The target is a SpoIIAA-like protein from Salinimicrobium.

Target sequence: MASTLKTKDLDFVILKFHENFVISELKDGVLLEQKKLNRLIKICTDFYKEKRFIYISKRINNYNVNPVVYLNLKEVKNLGGIAIVCSHNNCFSTASFEKNFSKIPFEVFLDFEEAVKWAEDLLKK

Starting minibinder sequence: NISKKEKIKEIKFLEEQIDILYDALDELDEMIKSGDDPEYYQYLKEELIEQIKKKREELEELMNQ

Modelled complex:
């Protein structure tokens, strides 16, 4: 596993940047809605510039996502995909429902290492 | 003043999003029947209906330009 290049600890999320993917941990009790997603996209694109990257969400805490936020992600040209890593079984059905809103590659995992492998494979294209 | 090609692309993009939202409403009804956290899923259903309304209004405005 490549080491973390930078960590940003914000009011609603912890972001750990790697060379080709960012690991996101939303904080407990958060609702991920359009304003928060826009902040995440700006921060990630400021870091990666024009470089392709994968967004990996480690769903450790209890938070909700308004899946409407995924509808326009195709407009983020260098975002190559989204991986959700579930820590709990009920997360899987919720994240699978969220997948339906994404027009970019979106996958749900129980194993973080599988998510990283998927991300690395997606970037080889 | 956008080009005719860009306007057609925006219309198709909005129509695609509306289709996604309708399909999601159908799946959400099944999730509500399953009973796990029904207040959140009912809130989400209302949000999707509102988004459909907004996108249909955007589509109508774009078609009238």

All structures here are computer models, and every effect on binding is predicted from them rather than measured.

## Round 1

The Ala24Val/Met31Phe/Leu48Tyr variant is predicted to bind the target worse than the starting design, which remains the baseline. Binder Ala24 in helix 1 originally rests against target Phe97 and Phe101, Met31 against Phe97, and Leu48 in helix 2 against Phe101. Three larger side chains may crowd this aromatic patch, but the variant cannot be placed reliably.

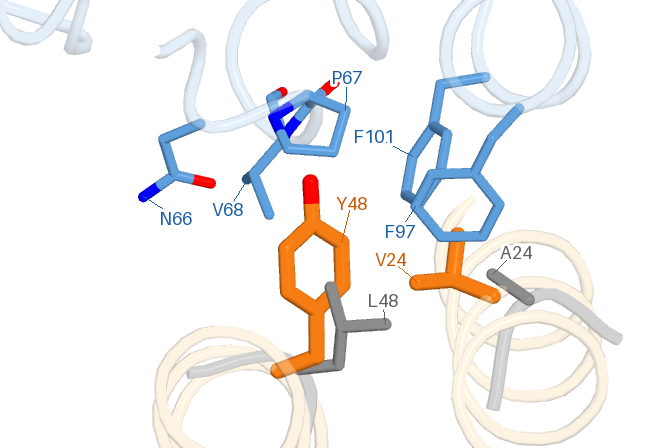
Ala24Val and Leu48Tyr, overlaid on the earlier pose near target Pro67, Phe97 and Phe101, with old side chains gray, new ones orange and target residues blue. Dashes in these pictures mark polar contacts in a single prediction; only those that persist from model to model count as bonds in the text.

## Round 2

With Ile20Lys/Ala24Gly/Glu47Ala, the modelled complex weakens, and the edits are dropped. Binder Ile20 lies against target Leu71 and Phe101, while Glu47 only grazes target Asn66. Lysine brings charge to a nonpolar site and glycine removes the methyl group at position 24. Either could matter, but the new pose is uncertain.

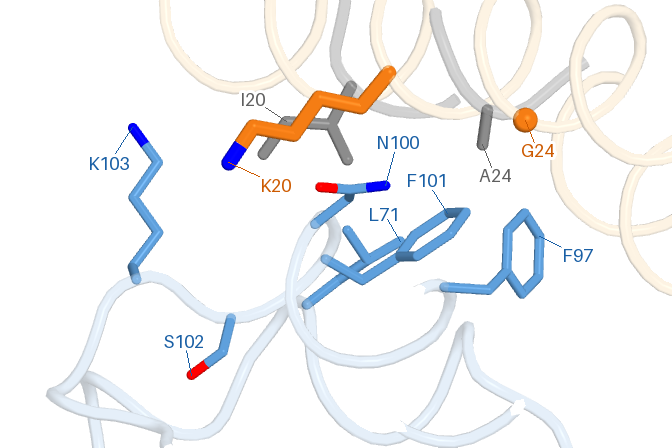
Ile20Lys and Ala24Gly with target Leu71, Phe97 and Phe101.

## Round 3

Leu48Phe compares favorably with the baseline in predicted binding and replaces it. The binder's leucine reached only target Phe101, whereas phenylalanine contacts Pro67, Val68, Phe97 and Phe101. The broader ring probably fills the space between these nonpolar residues more completely. Because the edit stands alone, the gain belongs to it.

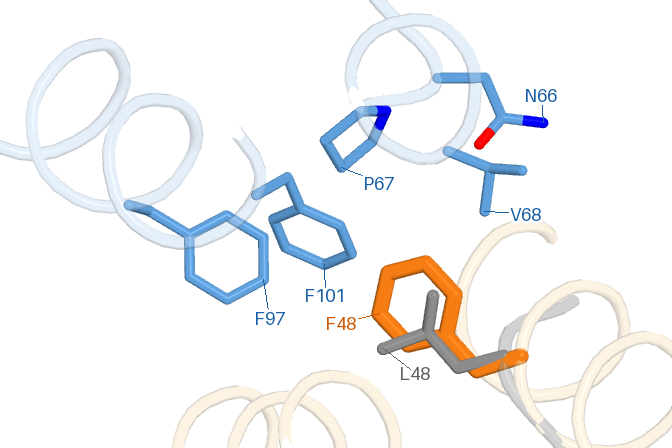
Leu48Phe with target Pro67, Val68, Phe97 and Phe101.

## Round 4

In terms of predicted binding, Lys55Arg is a large step backward and is not kept. Binder Lys55, in helix 2, only brushes target Leu71, and arginine preserves its charge. The variant has no dependable pose, and the old contact does not explain the loss.

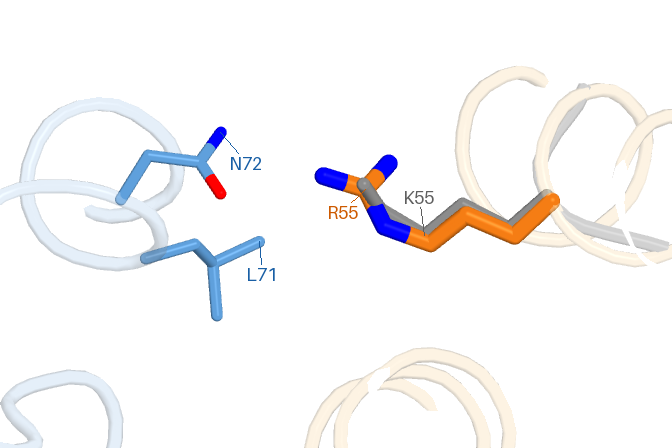
Lys55Arg, overlaid on the earlier pose, with target Leu71 and Asn72.

## Round 5

The Leu21Asn variant is predicted to bind far worse and is discarded. Binder Leu21, in helix 1, makes only marginal contact with target Val68 and Phe101, and the variant's placement is unresolved. Asparagine is polar and a poorer helix former, so it may disturb the binder's own structure or suit these nonpolar surroundings badly.

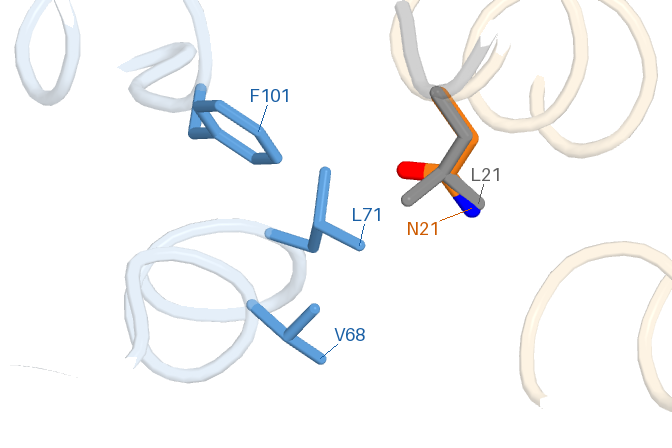
Leu21Asn, overlaid on the earlier pose, with target Val68, Leu71 and Phe101.

## Round 6

Owing to Met31Glu/Tyr43Val, the modelled complex weakens sharply, so the baseline stands. Binder Met31 contacts target Phe97, while Tyr43 in helix 2 lies against target Leu31 and Asn66 and hydrogen bonds to the latter. No reliable pose emerges. The charge of glutamate and the short reach of valine are both plausible causes.

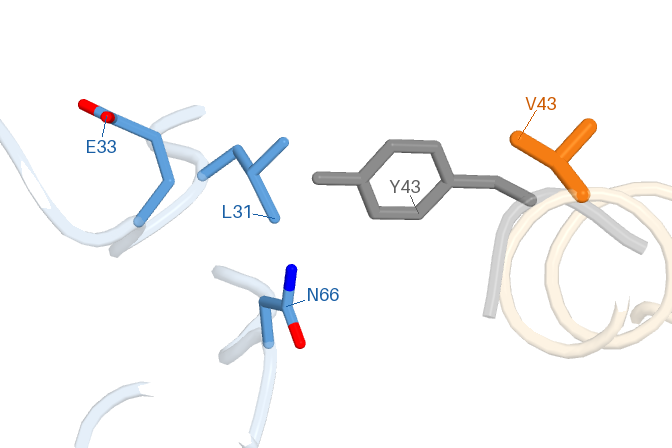
Tyr43Val, overlaid on the earlier pose, with target Leu31, Glu33 and Asn66.

## Round 7

Set against the baseline, Glu10Arg/Ala24Gly/Asp26Pro is far worse in predicted binding and is dropped. Neither Glu10 nor Asp26 of the binder has a persistent target contact, and the variant cannot be positioned with confidence. Proline lacks the backbone NH that a helix needs, so with glycine nearby it may disrupt helix 1 where it faces target Phe97 and Phe101.

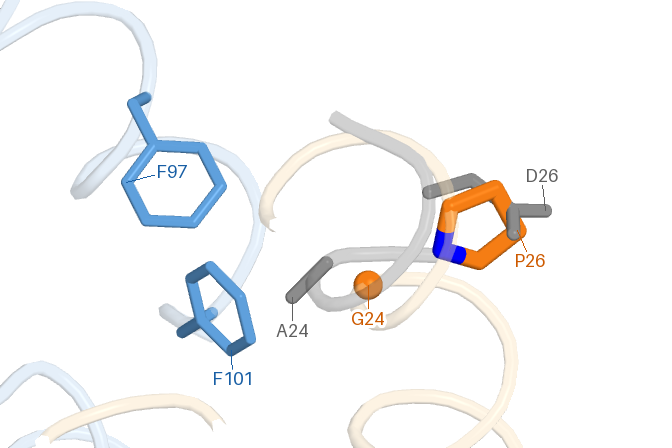
Ala24Gly and Asp26Pro with target Phe97 and Phe101.

## Round 8

For predicted binding, Glu27Tyr/Met31Phe/Leu44Tyr is a major setback and is not retained. Binder Glu27 and Met31 both contact target Phe97, Glu27 also hydrogen bonds to Asn100, and binder Leu44 sits against target Asn66 and Pro67. Three new rings may be too bulky for these sites, although no trustworthy pose is available to show it.

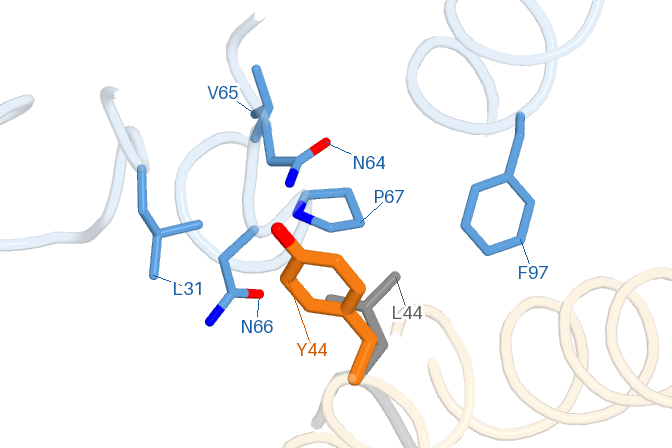
Leu44Tyr, overlaid on the earlier pose, with target Asn66, Pro67 and Phe97.

## Round 9

The Leu28Ile/Tyr40Leu variant is expected to bind worse and is set aside. Binder Leu28 contacted target Phe97, and Tyr40 lay along the target loop at Asn64 and Val65, hydrogen bonding to the Val65 backbone. The variant adopts a different pose, with Ile28 against target Val68 and Leu40 just reaching Lys103. Losing the ring may release the loop, though the isoleucine could also contribute.

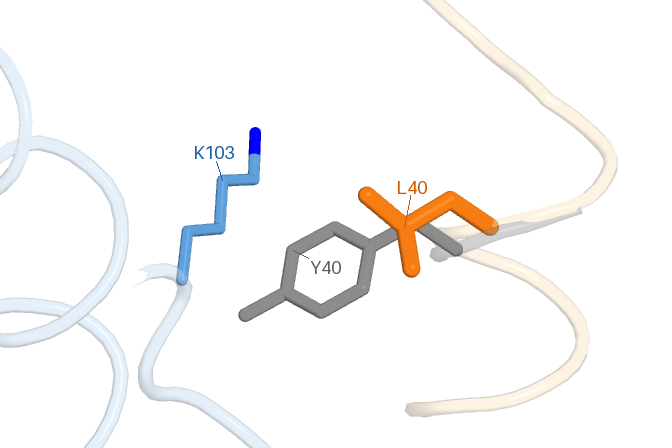
Tyr40Leu beside target Lys103, with the old binder overlaid on the new pose.

## Round 10

With Met31Trp/Tyr40Phe, the modelled complex strengthens, and both edits enter the baseline. Binder position 31 moves from target Phe97 to Ser93 and Thr94, where the broad indole can cover the helix surface. Binder Phe40 stays against target Asn64 but gives up the contact and backbone hydrogen bond with Val65. That bond appears dispensable, although neither edit can be credited alone.

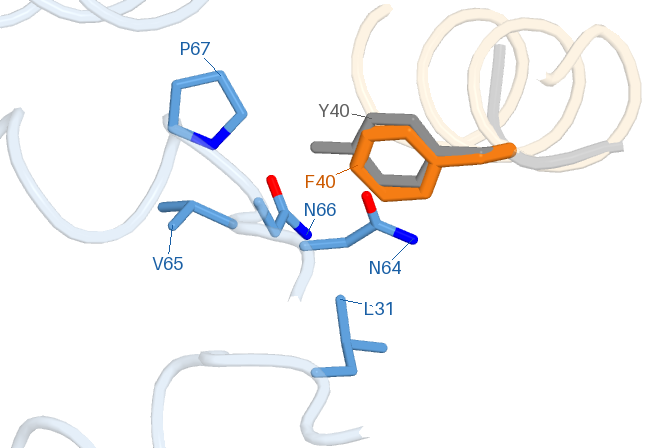
Tyr40Phe with target Asn64, Val65 and Asn66.

## Round 11

Compared with the baseline, Phe13Gln/Glu15Arg/Asp37Asn is better in predicted binding, and all three edits carry forward. Binder Phe13 only skimmed target Leu71 and Asn72, whereas Gln13 hydrogen bonds to Asn72. In the binder's loop, Asn37 turns a marginal contact with target Asn64 into a hydrogen bond. Amides can both donate and accept, which may suit these asparagines. Position 15 has no lasting target contact before or after. Elsewhere, binder Phe40 gains target Val65 and binder Leu28 loses Phe97.

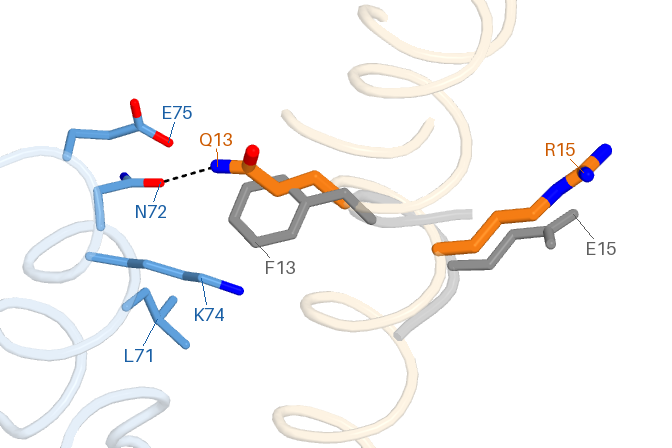
Phe13Gln and Glu15Arg with target Leu71, Asn72, Lys74 and Glu75.

## Round 12

In predicted binding, Glu16Asp/Ala24Asn is neither a gain nor a loss, and the baseline is unchanged. Shortening binder Glu16 reduces its salt bridge with target Lys103 to a faint contact. Binder Asn24 keeps target Phe97 and Phe101 and adds a hydrogen bond to Asn100, while binder Leu28 regains Phe97. These effects may cancel.

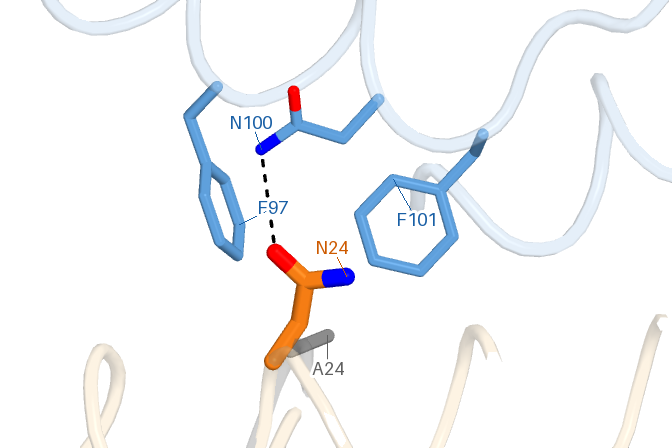
Ala24Asn with target Phe97, Asn100 and Phe101.

## Round 13

The Tyr43Leu variant is predicted to bind worse and is not kept. The binder's tyrosine contacted target Leu31 and hydrogen bonded to Asn66, and leucine maintains neither interaction. Binder Phe40 shifts from target Val65 to Leu31, binder Gln51 loses Val68, and binder Leu28 gains Phe97. This single edit suggests that the site favors tyrosine's long, hydroxyl-tipped ring.

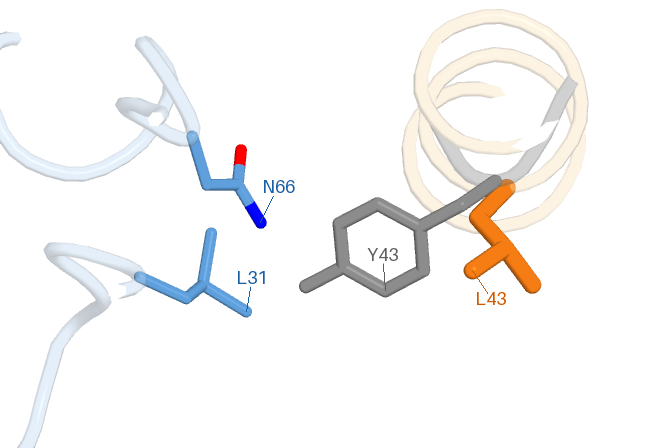
Tyr43Leu with target Leu31 and Asn66.

## Round 14

Owing to Gln13Tyr/Trp31Asp/Tyr41Leu, the modelled complex weakens, and the baseline is retained. Binder Tyr13 keeps the hydrogen bond to target Asn72 and adds one to the Leu71 backbone. However, binder Asp31 loses target Ser93 and Thr94, Leu41 loses a slight contact with Thr94, and Asn37 no longer bonds to Asn64. The losses seem to outweigh the added bond.

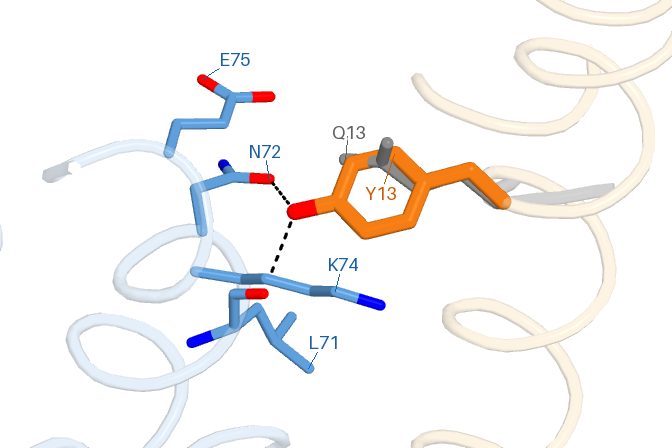
Gln13Tyr with target Leu71, Asn72, Lys74 and Glu75.

## Round 15

Measured against the baseline only by prediction, Glu16Gln/Ala24Ile binds far worse and is dropped. Glutamine removes the charge that pairs binder position 16 with target Lys103, and the variant's pose is unreliable. Round 12 tolerated losing that salt bridge, which casts suspicion on isoleucine. Like valine in round 1, it branches near the backbone and may crowd target Phe97 and Phe101.

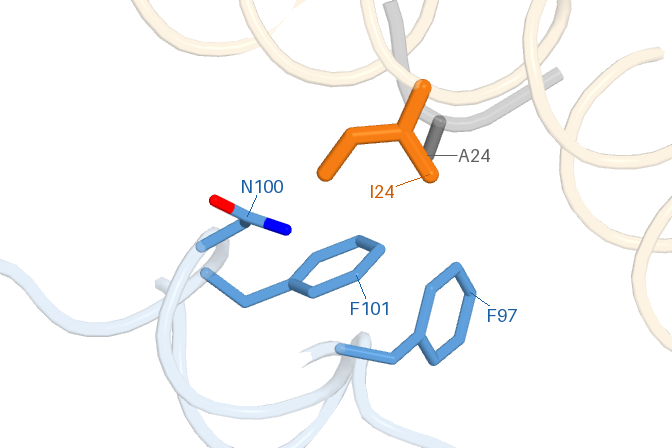
Ala24Ile with target Phe97, Asn100 and Phe101.

## Round 16

In terms of predicted binding, Ile20Leu/Leu21Phe/Phe40Tyr is a large step backward and is discarded. Binder Leu20 keeps target Phe101 but trades Leu71 for Asn100, while Phe21 now engages Val68, Leu71 and Phe101. Binder Tyr40 contacts target Leu31 and Asn64 and hydrogen bonds to the backbone at Val65 and Asn66, and Leu28 regains Phe97. Yet binder Gln17 loses its contact with target Leu71 and its bond to Asn72, and Tyr43 loses its bond to Asn66. The new contacts may displace more useful ones.

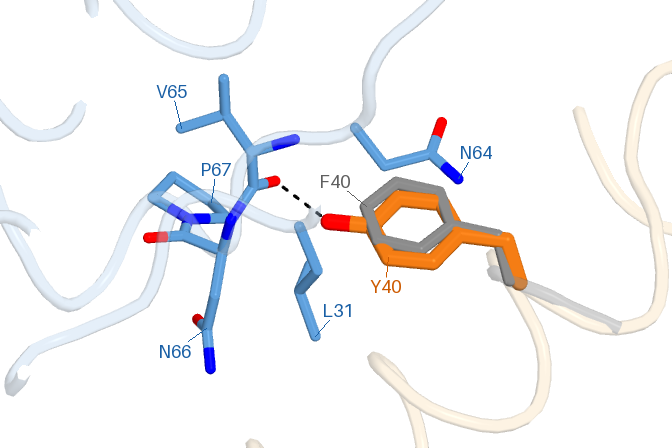
Phe40Tyr with target Leu31, Asn64, Val65 and Asn66.

## Round 17

The Glu27Asp/Tyr43Ser variant is expected to bind worse, so the baseline stays. Binder Glu27 lay against target Phe97, but aspartate scarcely reaches Phe97 or Asn100. Binder Ser43 loses target Leu31 and Asn66, suggesting that a hydroxyl without reach is insufficient. Binder Phe48 also loses target Phe97, and Phe40 exchanges Val65 for Leu31. New contacts from binder Leu28 to target Phe97 and from Asp36 to Asn90, a hydrogen bond, do not appear to compensate.

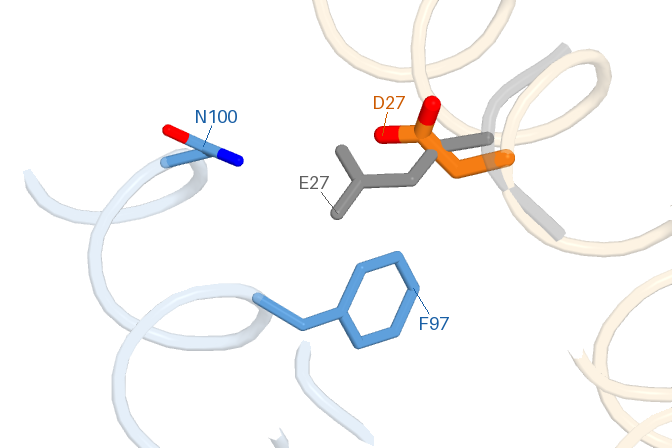
Glu27Asp with target Phe97 and Asn100.

## Round 18

With Asp23Ser/Ala24Gly/Trp31Met, the modelled complex holds about as well as before, and the edits are not adopted. Binder position 23 remains without a stable contact, and Gly24 only grazes target Phe97 and Phe101. Binder Met31 leaves target Ser93 and Thr94 for Phe97, joined by Leu28, which may make up for the missing methyl. Binder Phe40 swaps target Val65 for Leu31, and Tyr43 loses its bond to Asn66. Neither that bond nor Ala24 nor Trp31 appears indispensable.

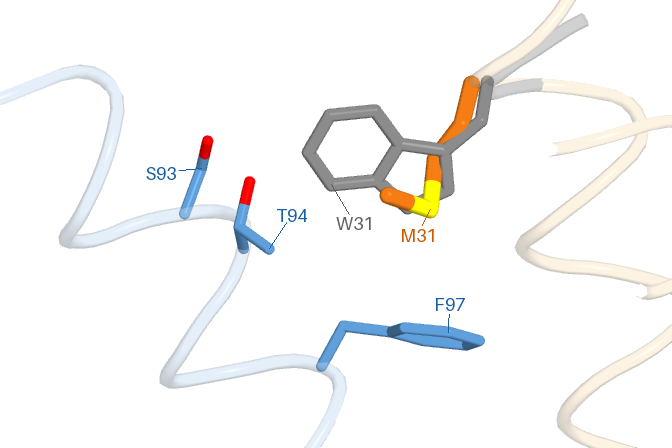
Trp31Met with target Ser93, Thr94 and Phe97.

## Round 19

Relative to the baseline, Lys55Arg is equivalent in predicted binding and is not adopted. The binder's lysine brushed target Leu71, arginine brushes Leu71 and Asn72, and binder Leu28 regains target Phe97. The same edit fared far worse in round 4, so its effect may depend on the rest of the binder, though the contacts do not show how.

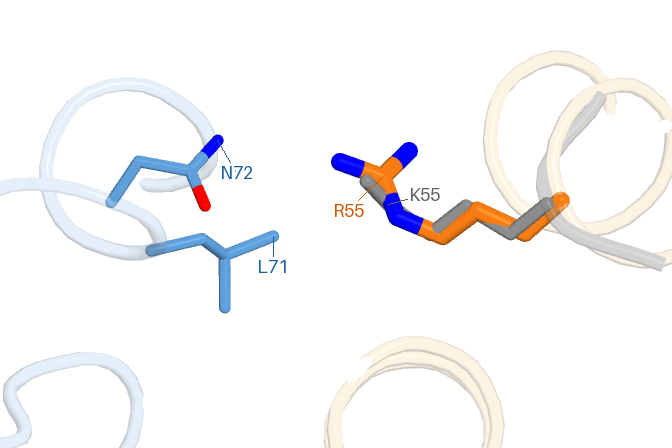
Lys55Arg with target Leu71 and Asn72.

## Final design

The best design is the round 11 baseline, carrying Phe13Gln/Glu15Arg/Met31Trp/Asp37Asn/Tyr40Phe/Leu48Phe. It is predicted to bind far better than the starting design, with a confidently modelled interface.

Final sequence: NISKKEKIKEIKQLREQIDILYDALDELDEWIKSGDNPEFYQYLKEEFIEQIKKKREELEELMNQ

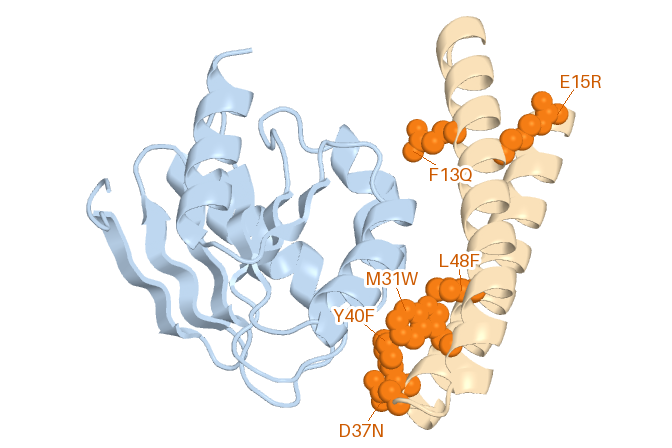
The final complex, with the target pale blue, the binder pale orange and side chains that differ from the start as orange spheres.

## What the target favors

The predictions favor nonpolar coverage of target Pro67, Val68, Leu71, Phe97 and Phe101. Phenylalanine at binder position 48 is the only individually demonstrated gain, supported by Ile20, Ala24, Leu44 and the side chains of Glu27 and Gln51. Position 24 accommodates alanine and, in some combinations, glycine or asparagine. Position 31 takes tryptophan or methionine, and position 21 is best left as leucine.

At the target's loops, the predictions favor aromatic rings: binder Phe40 against Asn64 and Val65, and Tyr43 spanning Leu31 and Asn66. Around the edges they favor amides, with binder Gln13 and Gln17 bonding to target Asn72 and binder Asn37 to Asn64. Binder Glu16 pairs with target Lys103, though this salt bridge seems replaceable.

The clearest edits to avoid are asparagine at binder position 21 and shortening Tyr43. On weaker evidence from combined edits, the predictions also disfavor valine or isoleucine at 24, lysine at 20, acidic residues at 31, leucine at 40, proline within helix 1, and adding several bulky rings around the target's phenylalanines at once.